# A nanobody against a VOC domain-containing protein

Our target is a VOC domain-containing protein from Methanobacteriaceae: MKIKYNTMIVKNMDESLKFYTETLDFEIDSQYDLPQAKIILLKGEGDAMIELIQNKVHETGLYSIGMDVEDMNAEVEKLKSRGIEFVMEPVDINAGSMALFKDPNGVNIVLVKHS

Our starting nanobody, numbered sequentially along the chain like the target: QVQLQESGGGLVQAGGSLRLSCAASGSTLEFFDIGWYRQAPGKEREFVAGIYGDGDTNYADSVKGRFTISRDNAKNTVYLQMNSLKPEDTAVYYCAVWLSLGGIPIASLLLSKKYWGQGTQVTVSS

Co-folded model of the target and the binder:
């Protein structure tokens, strides 16, 4: 599996955006300004992205790590055989499927299969 | 796979009340936005009520003040309390879920499919 998304909950989007774009030279890939949340995807030189999310629901800091997988069913069965309990079993998305479990520290591990 | 089972429909007199339930299996509802939709004979399926991951709710104008959506994450269930029912509320009611905003990559969420229940009939007699 490949690391694709590093998702962080931020307290102040303008401050965080300034840090990543001006201090670290990241570029905005896309942004979504919704009534309940502001979301910005950032790209650097590699394929992995930083996702910044501002909402009132979650504590600030690392929220999730998104992983690209080639075969969702095979990966899920392997992880279950190793004792993983999925918080969210595979669900269909338009671009493929997603699944969710937690690491030992409570970080969300998101498996994404792109079709 | 997320599987949804509606219940609580039936026949009721105008002015009466019903409480619909939508029980989920295969995944926790914690990460989903949830909506109720309805379809009357010969009409398109229409939005009735929604409850989102941040707790915000939204209602169709035709049901505002009469219907209340709620969720119980411990029971993995969403409810639609329907009061002051009218004959025009007669329809098959469907629950639907899709991934919530909240730390999951937005491009995937915006493209996520809705998962639908089988529906429960509500009939309001005059």
């Amino acid at each position: 599996m490949k690391i694709k998304y590093n998702t962080m909950i931020v307290k102040n989007m303008d401050e965080s955006l300034k840090f990543y774009t001006e201090t670290l030279d990241f570029e905005i890939d896309s942004q979504y300004d919704l009534p309940q949340a502001k979301i910005i995807l950032l790209k650097g030189e590699g394929d992995a992205m930083i996702e910044l999310i501002q909402n009132k629901v979650h504590e600030t800091g690392l929220y999730s790590i998104g992983m690209d997988v080639e075969d969702m069913n095979a990966e899920v069965e392997k992880l279950k055989s190793r004792g993983i309990e999925f918080v969210m079993e595979p669900v269909d998305i338009n671009a493929g499927s997603m699944a969710l479990f937690k690491d030992p520290n409570g970080v969300n591990i998101v498996l994404v299969k792109h079709s | 796979q997320v599987q949804l089972q509606e219940s609580g429909g039936g026949l009721v007199q105008a002015g009466g009340s019903l409480r619909l339930s939508c029980a989920a299996s295969g995944s926790t509802l914690e990460f989903f936005d949830i909506g109720w939709y309805r379809q009357a004979p010969g009409k398109e399926r229409e939005f009735v009520a929604g409850i989102y991951g941040d707790g915000d709710t939204n209602y169709a104008d035709s049901v505002k003040g009469r219907f209340t959506i709620s969720r119980d994450n411990a029971k993995n269930t969403v409810y639609l309390q329907m009061n002051s029912l009218k004959p025009e509320d007669t329809a098959v009611y469907y629950c639907a879920v899709w991934l919530s905003l909240g730390g999951i990559p937005i491009a995937s969420l915006l493209l996520s499919k809705k998962y639908w229940g089988q529906g429960t009939q509500v009939t309001v007699s005059s």

Every structure and binding outcome here is a computed prediction, and none has been measured in the laboratory.

## CDR3 and the target's strands

We begin with G103A/I106T/L109V in CDR3. Carrying these replacements, the binder is predicted to bind far better than the starting design, which has no reliable placement on the target. Now the backbone of A103 hydrogen-bonds to target Y63, T106 hydrogen-bonds to target E51, and V109 rests against target M98. Threonine offers a carboxylate the hydroxyl that isoleucine lacks, which may help, but we cannot divide the credit. This design becomes the current lead, with all three replacements.

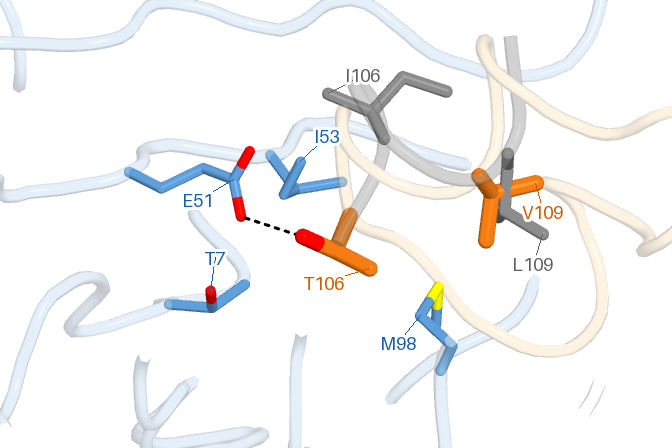
I106T/L109V near target T7, E51, I53 and M98, with the old binder laid onto the new pose, old side chains in gray, new ones in orange and target residues in blue. Dashes in these pictures mark polar contacts in a single prediction; the discussion ignores those that don't recur across predictions.

Next is D54P/P105H/Y115F. With these replacements, the modelled interaction is badly undermined, and no dependable pose remains. In the lead, D54 of CDR2 only grazes the target, P105 sits against target I9, I53, H58 and Y63, and Y115 lies on target V91 while hydrogen-bonding to the backbone of target D92. Histidine is bulkier and more polar than proline, and phenylalanine lacks tyrosine's hydroxyl, so there are several suspects. We keep the lead.

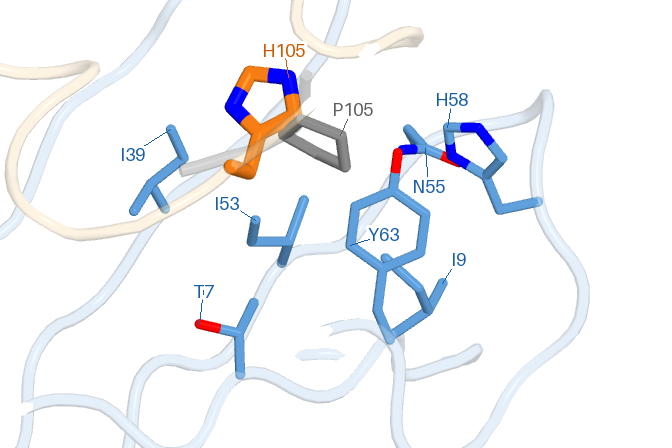
P105H among target I9, I53, H58 and Y63.

Now we evaluate T106V/V109T/S112P. The predicted verdict is a large loss, again without a trustworthy pose. Valine cannot make T106's hydrogen bond to target E51, while threonine brings a hydroxyl to V109's nonpolar contact with target M98. Both keep roughly the old shape, so polarity may matter, although proline at the lightly engaged position 112 could also distort the loop.

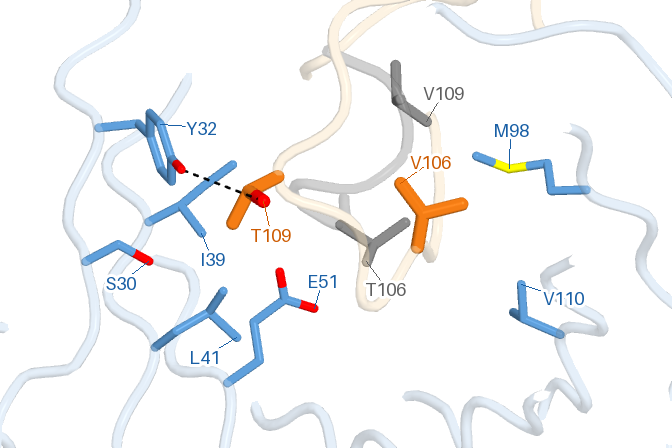
T106V/V109T with target Y32, I39, E51 and M98.

Under S108P, the computed affinity moves upward. The serine only brushes the target, whereas proline settles against target Y5, M98 and V112. Its compact, nonpolar ring plausibly suits those side chains and steadies CDR3. Elsewhere, binder S100 gains a hydrogen bond to target Q36, and binder A107 loses its packing against target I39. We carry P108 forward in the current lead.

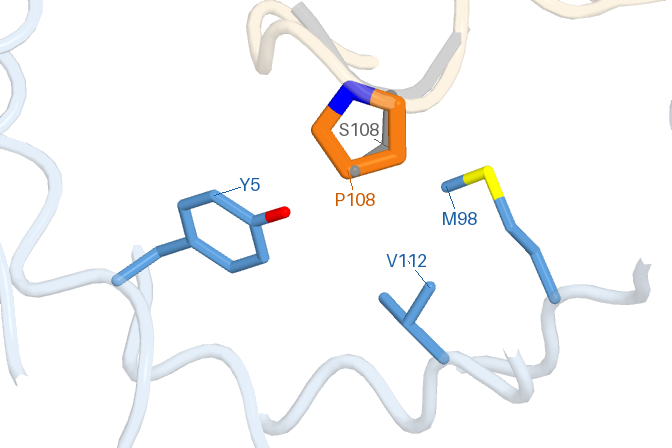
S108P beside target Y5, M98 and V112.

## Along target M88 to N94

Carrying P108L/L111D/Y115R, the binder is expected to bind less well than the current lead. L108 still reaches target Y5 and V112 but loses M98. D111 keeps leucine's contacts with target I93 and N94 and adds hydrogen bonds to N94 and A95. R115 forms a salt bridge with target D92, giving up tyrosine's packing on V91 and its bond to the D92 backbone. Binder D33 and S100 both lose their hydrogen bonds to target Q36. The new polar contacts apparently do not pay for what is lost, and the lead stands.

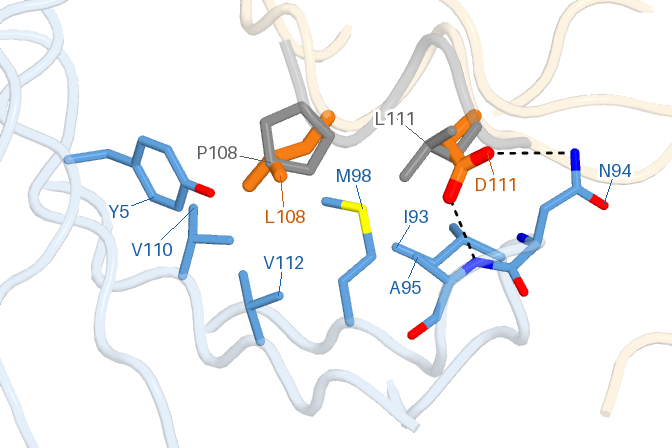
P108L/L111D with target Y5, I93, N94, A95, M98 and V112.

With L99I, the predicted interaction is severely weakened. Leucine lies against target M88 and V91; isoleucine holds no lasting contact, and the pose shifts. CDR1 suffers too, as F31 loses target L100, F32 loses target V91 and D33 loses target Q36. The two side chains are isomers, so I infer that isoleucine's branch, closer to the backbone, fits poorly here.

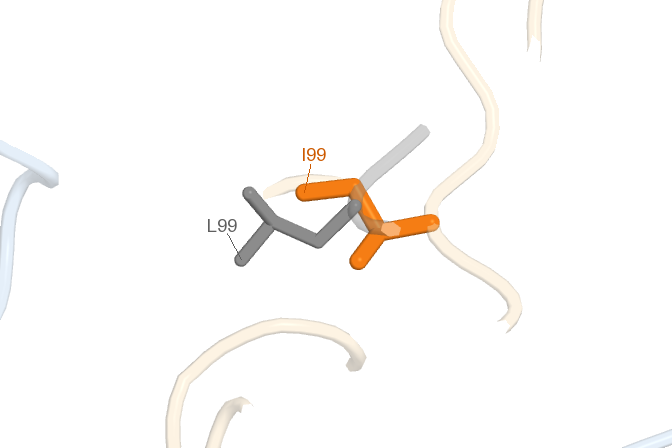
L99I, with the old binder laid onto the new pose and no target residue near enough to draw.

We then test L111P, and the computed verdict is a large loss. Leucine rests on target I93 and makes a backbone-to-backbone hydrogen bond with target N94, but with proline the model finds no convincing pose. Aspartate preserved that bond earlier. Proline has no amide hydrogen and restricts the backbone, which may make the pairing impossible.

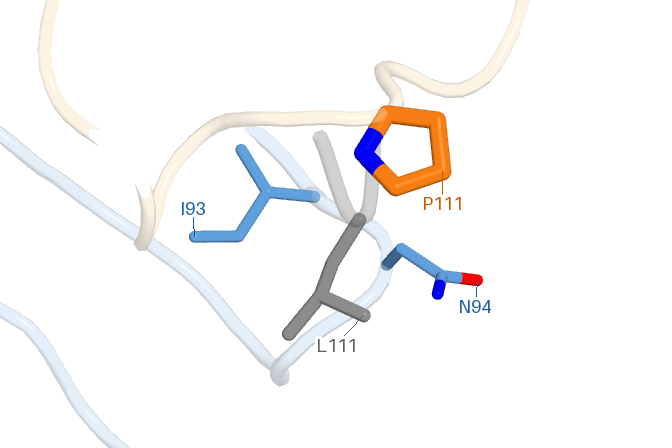
L111P beside target I93 and N94.

## CDR1, CDR2 and the middle of CDR3

Under D54N, the predicted affinity stays about where it is. This CDR2 aspartate skims target Q36 and V57, and the asparagine leans against Q36. Removing the charge seems to matter little at such a peripheral position. We retain D54.

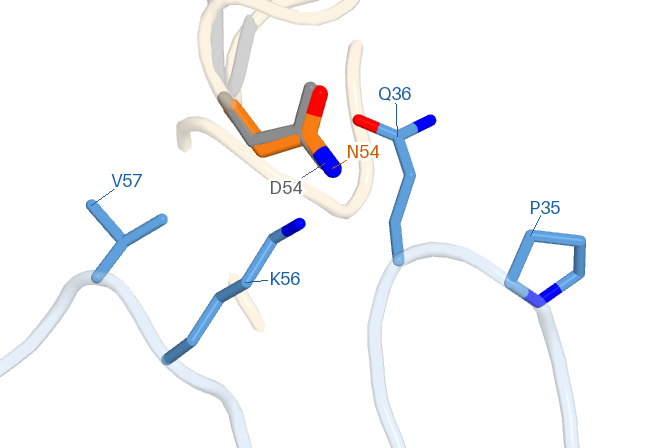
D54N near target P35, Q36, K56 and V57.

Carrying S27D/A103G/P108Y, the binder is predicted to be greatly impaired and has no reliable pose. In the lead, S27 of CDR1 hardly meets target M88 and V91, A103 bonds through its backbone to target Y63, and P108 fits against target Y5, M98 and V112. Glycine may loosen the loop, tyrosine may be too large, and aspartate puts a charge near nonpolar residues. This design cannot separate those effects.

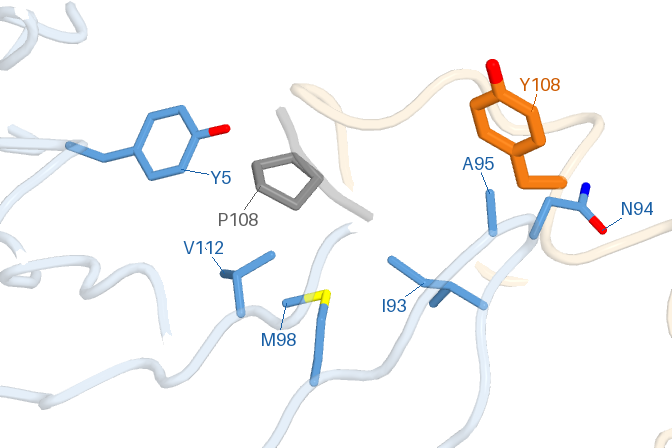
P108Y near target Y5, I93, M98 and V112, with the variant laid onto the earlier design's pose.

With D54N/D56G/T106A, the modelled interaction is sharply undermined and the placement becomes uncertain. D54N alone was neutral, and binder D56 has no persistent target contact. Suspicion therefore falls on T106A, which, like the earlier valine, removes the hydroxyl that bonds to target E51. Still, glycine could be unsettling CDR2.

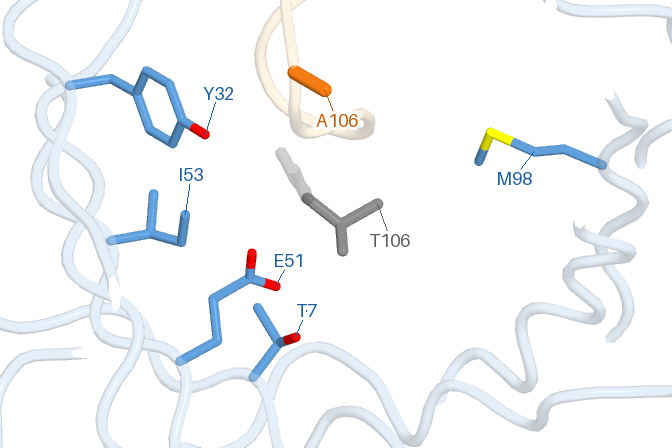
T106A near target T7, Y32, E51 and I53, with the variant laid onto the earlier design's pose.

We turn to F31Y in CDR1. The predicted verdict is a loss. Both rings lie against target V87, M88 and L100, so the contacts do not explain the difference. Perhaps the added hydroxyl is unwelcome on this nonpolar patch, and we stay with phenylalanine.

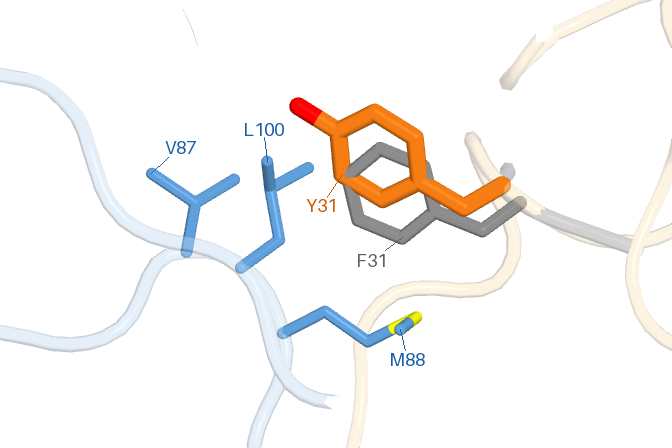
F31Y against target V87, M88 and L100.

Under P105L, the expected affinity falls steeply. Proline nestles against target I53, H58 and Y63, while leucine leaves no credible pose. Being nonpolar is evidently not enough. Proline's compact shape or its hold on the backbone may be needed, which would also fit the earlier design containing histidine here.

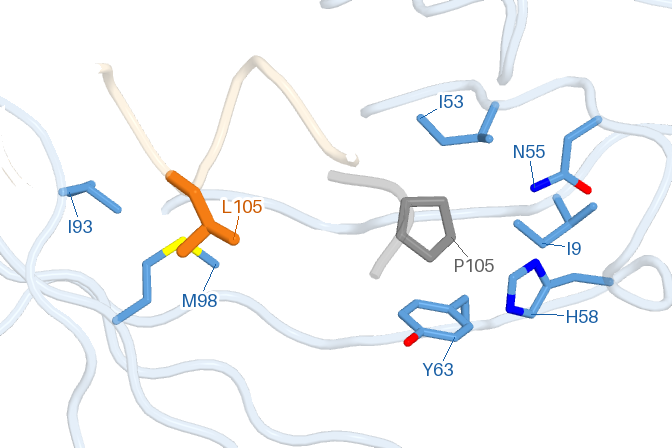
P105L near target I9, I53, H58 and Y63, with the variant laid onto the earlier design's pose.

## The flanks of CDR3

Carrying L101M, the binder is far weaker in the prediction than the current lead, and cannot be placed with confidence. Leucine sits against target L34, A37 and I39, all nonpolar strand residues. Methionine is also nonpolar, but it is longer and more flexible, so this patch may favor leucine's branched shape.

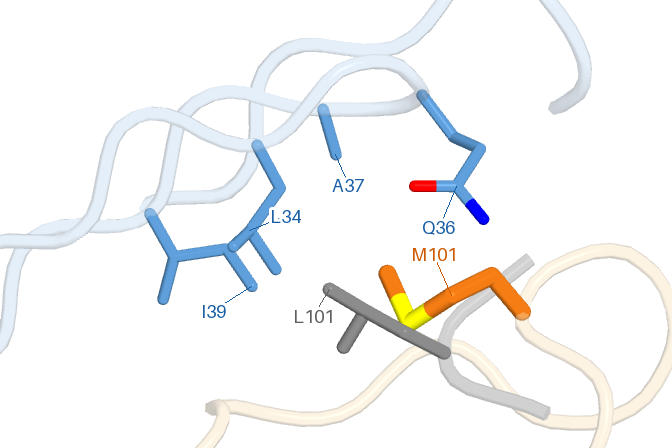
L101M with target L34, Q36, A37 and I39.

With S112Y, the computed interaction is weakened. Serine makes only glancing contact with target I93 and N94. The tyrosine gains a backbone hydrogen bond to N94, and binder K113 gains a salt bridge to target D92 and packing on I93. However, binder S100 and G102 lose their hydrogen bonds to target Q36, and P108 loses target M98. The loop seems to tighten one side at the other's expense, so we keep serine.

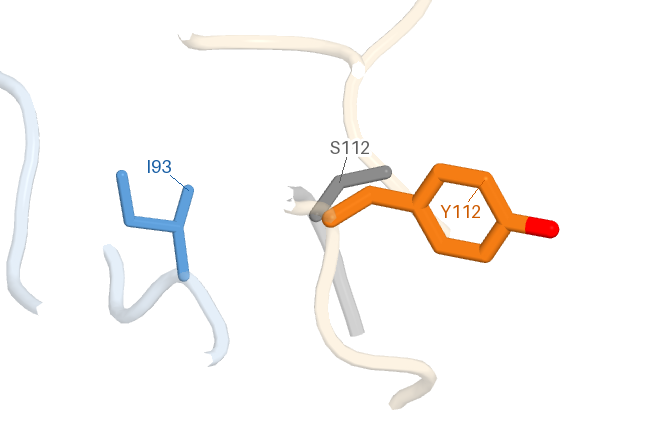
S112Y next to target I93.

Next we assess D33E/L101F/L110G. The modelled verdict is a large loss, with no dependable pose. Glutamate lengthens the CDR1 side chain that hydrogen-bonds to target Q36. Phenylalanine adds bulk where L101 meets target L34, A37 and I39, and glycine removes the side chain with which L110 covers target Y32 and L34. Any of these could be responsible.

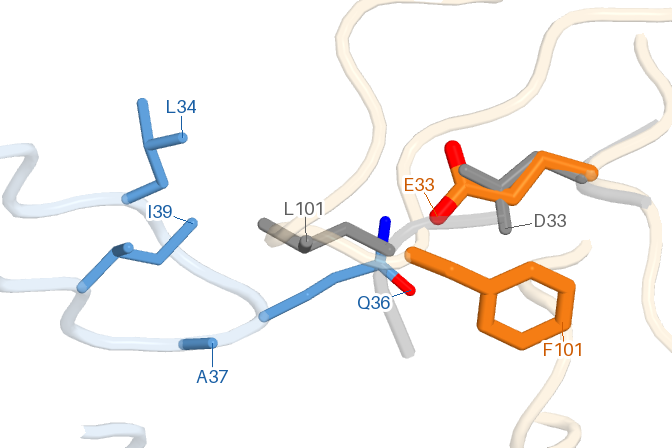
D33E/L101F near target L34, Q36, A37 and I39, with the variant laid onto the earlier design's pose.

Under P108A, the predicted affinity drops a long way. Proline's packing on target Y5, M98 and V112 gives way to faint contact with I93 and M98. Binder A107 regains target I39 and binder S100 loses target Q36, much as with serine here. Alanine probably fills too little space and constrains the loop less. Since designs with the larger leucine and tyrosine also fell behind, the ring itself looks important.

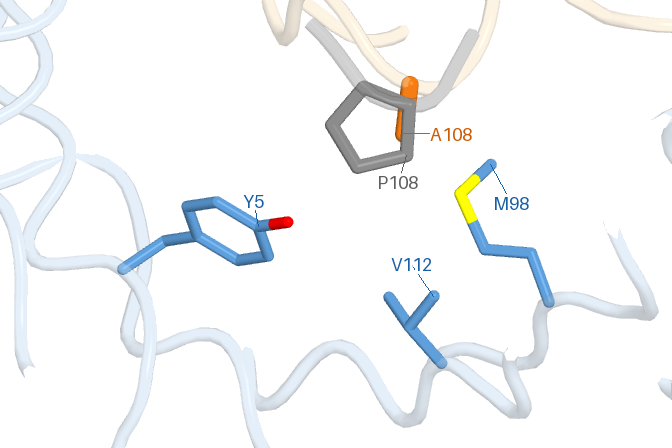
P108A beside target Y5, M98 and V112.

Carrying K113G, the binder is predicted to be severely impaired, with no settled pose. The lysine lies against target D92, though without a salt bridge in the current lead. Glycine removes that contact and a positive charge near the aspartate, and it frees the backbone; any of these might contribute. We keep K113.

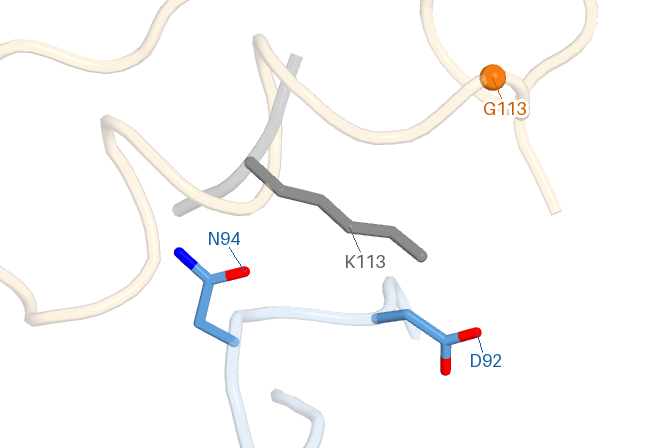
K113G near target D92 and N94, with the variant laid onto the earlier design's pose.

## What this target wants

The best design overall carries G103A/I106T/S108P/L109V. It has a confidently modelled interface and is predicted to bind far better than the starting nanobody.

Its sequence is: QVQLQESGGGLVQAGGSLRLSCAASGSTLEFFDIGWYRQAPGKEREFVAGIYGDGDTNYADSVKGRFTISRDNAKNTVYLQMNSLKPEDTAVYYCAVWLSLGAIPTAPVLLSKKYWGQGTQVTVSS

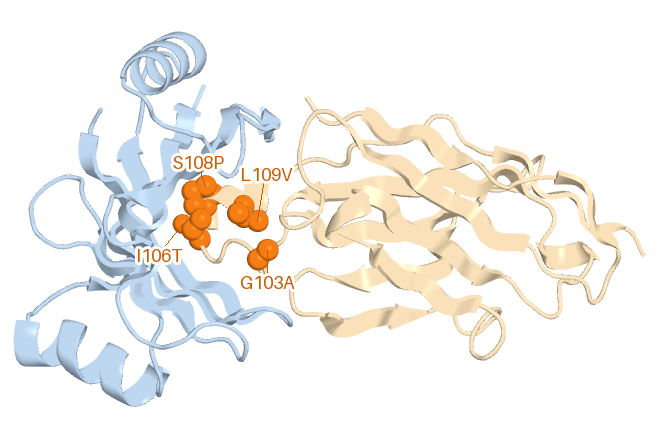
The whole final complex, with the target in pale blue, the binder in pale orange and the side chains that differ from the start as orange spheres.

The predictions favor a CDR3 that lays closely fitting nonpolar side chains across the target's strands. Single replacements support leucine at binder 99 for target M88 and V91, leucine at 101 for target L34, A37 and I39, proline at 105 for target I53, H58 and Y63, and proline at 108 for target Y5, M98 and V112. They also support phenylalanine at 31 for target V87, M88 and L100, lysine at 113 beside target D92, and a residue at 111 whose backbone can pair with target N94.

Other preferences rest on combined replacements and are less certain. These are alanine at binder 103 near target Y63, a threonine hydroxyl at 106 for target E51, valine at 109 on target M98, leucine at 110 on target Y32 and L34, and tyrosine at 115 on target V91. The hydrogen bonds from binder D33, S100 and G102 to target Q36 also look worth preserving, since designs that lose some of them fare worse. Binder position 54 tolerates asparagine.

What the predictions disfavor is reshaping the fitted side chains, even as mildly as leucine to isoleucine or methionine. They also argue against proline at 111, glycine at 113, tyrosine at 31 or 112, and gaining polar contacts around target D92 and N94 at the cost of those with Q36 and M98.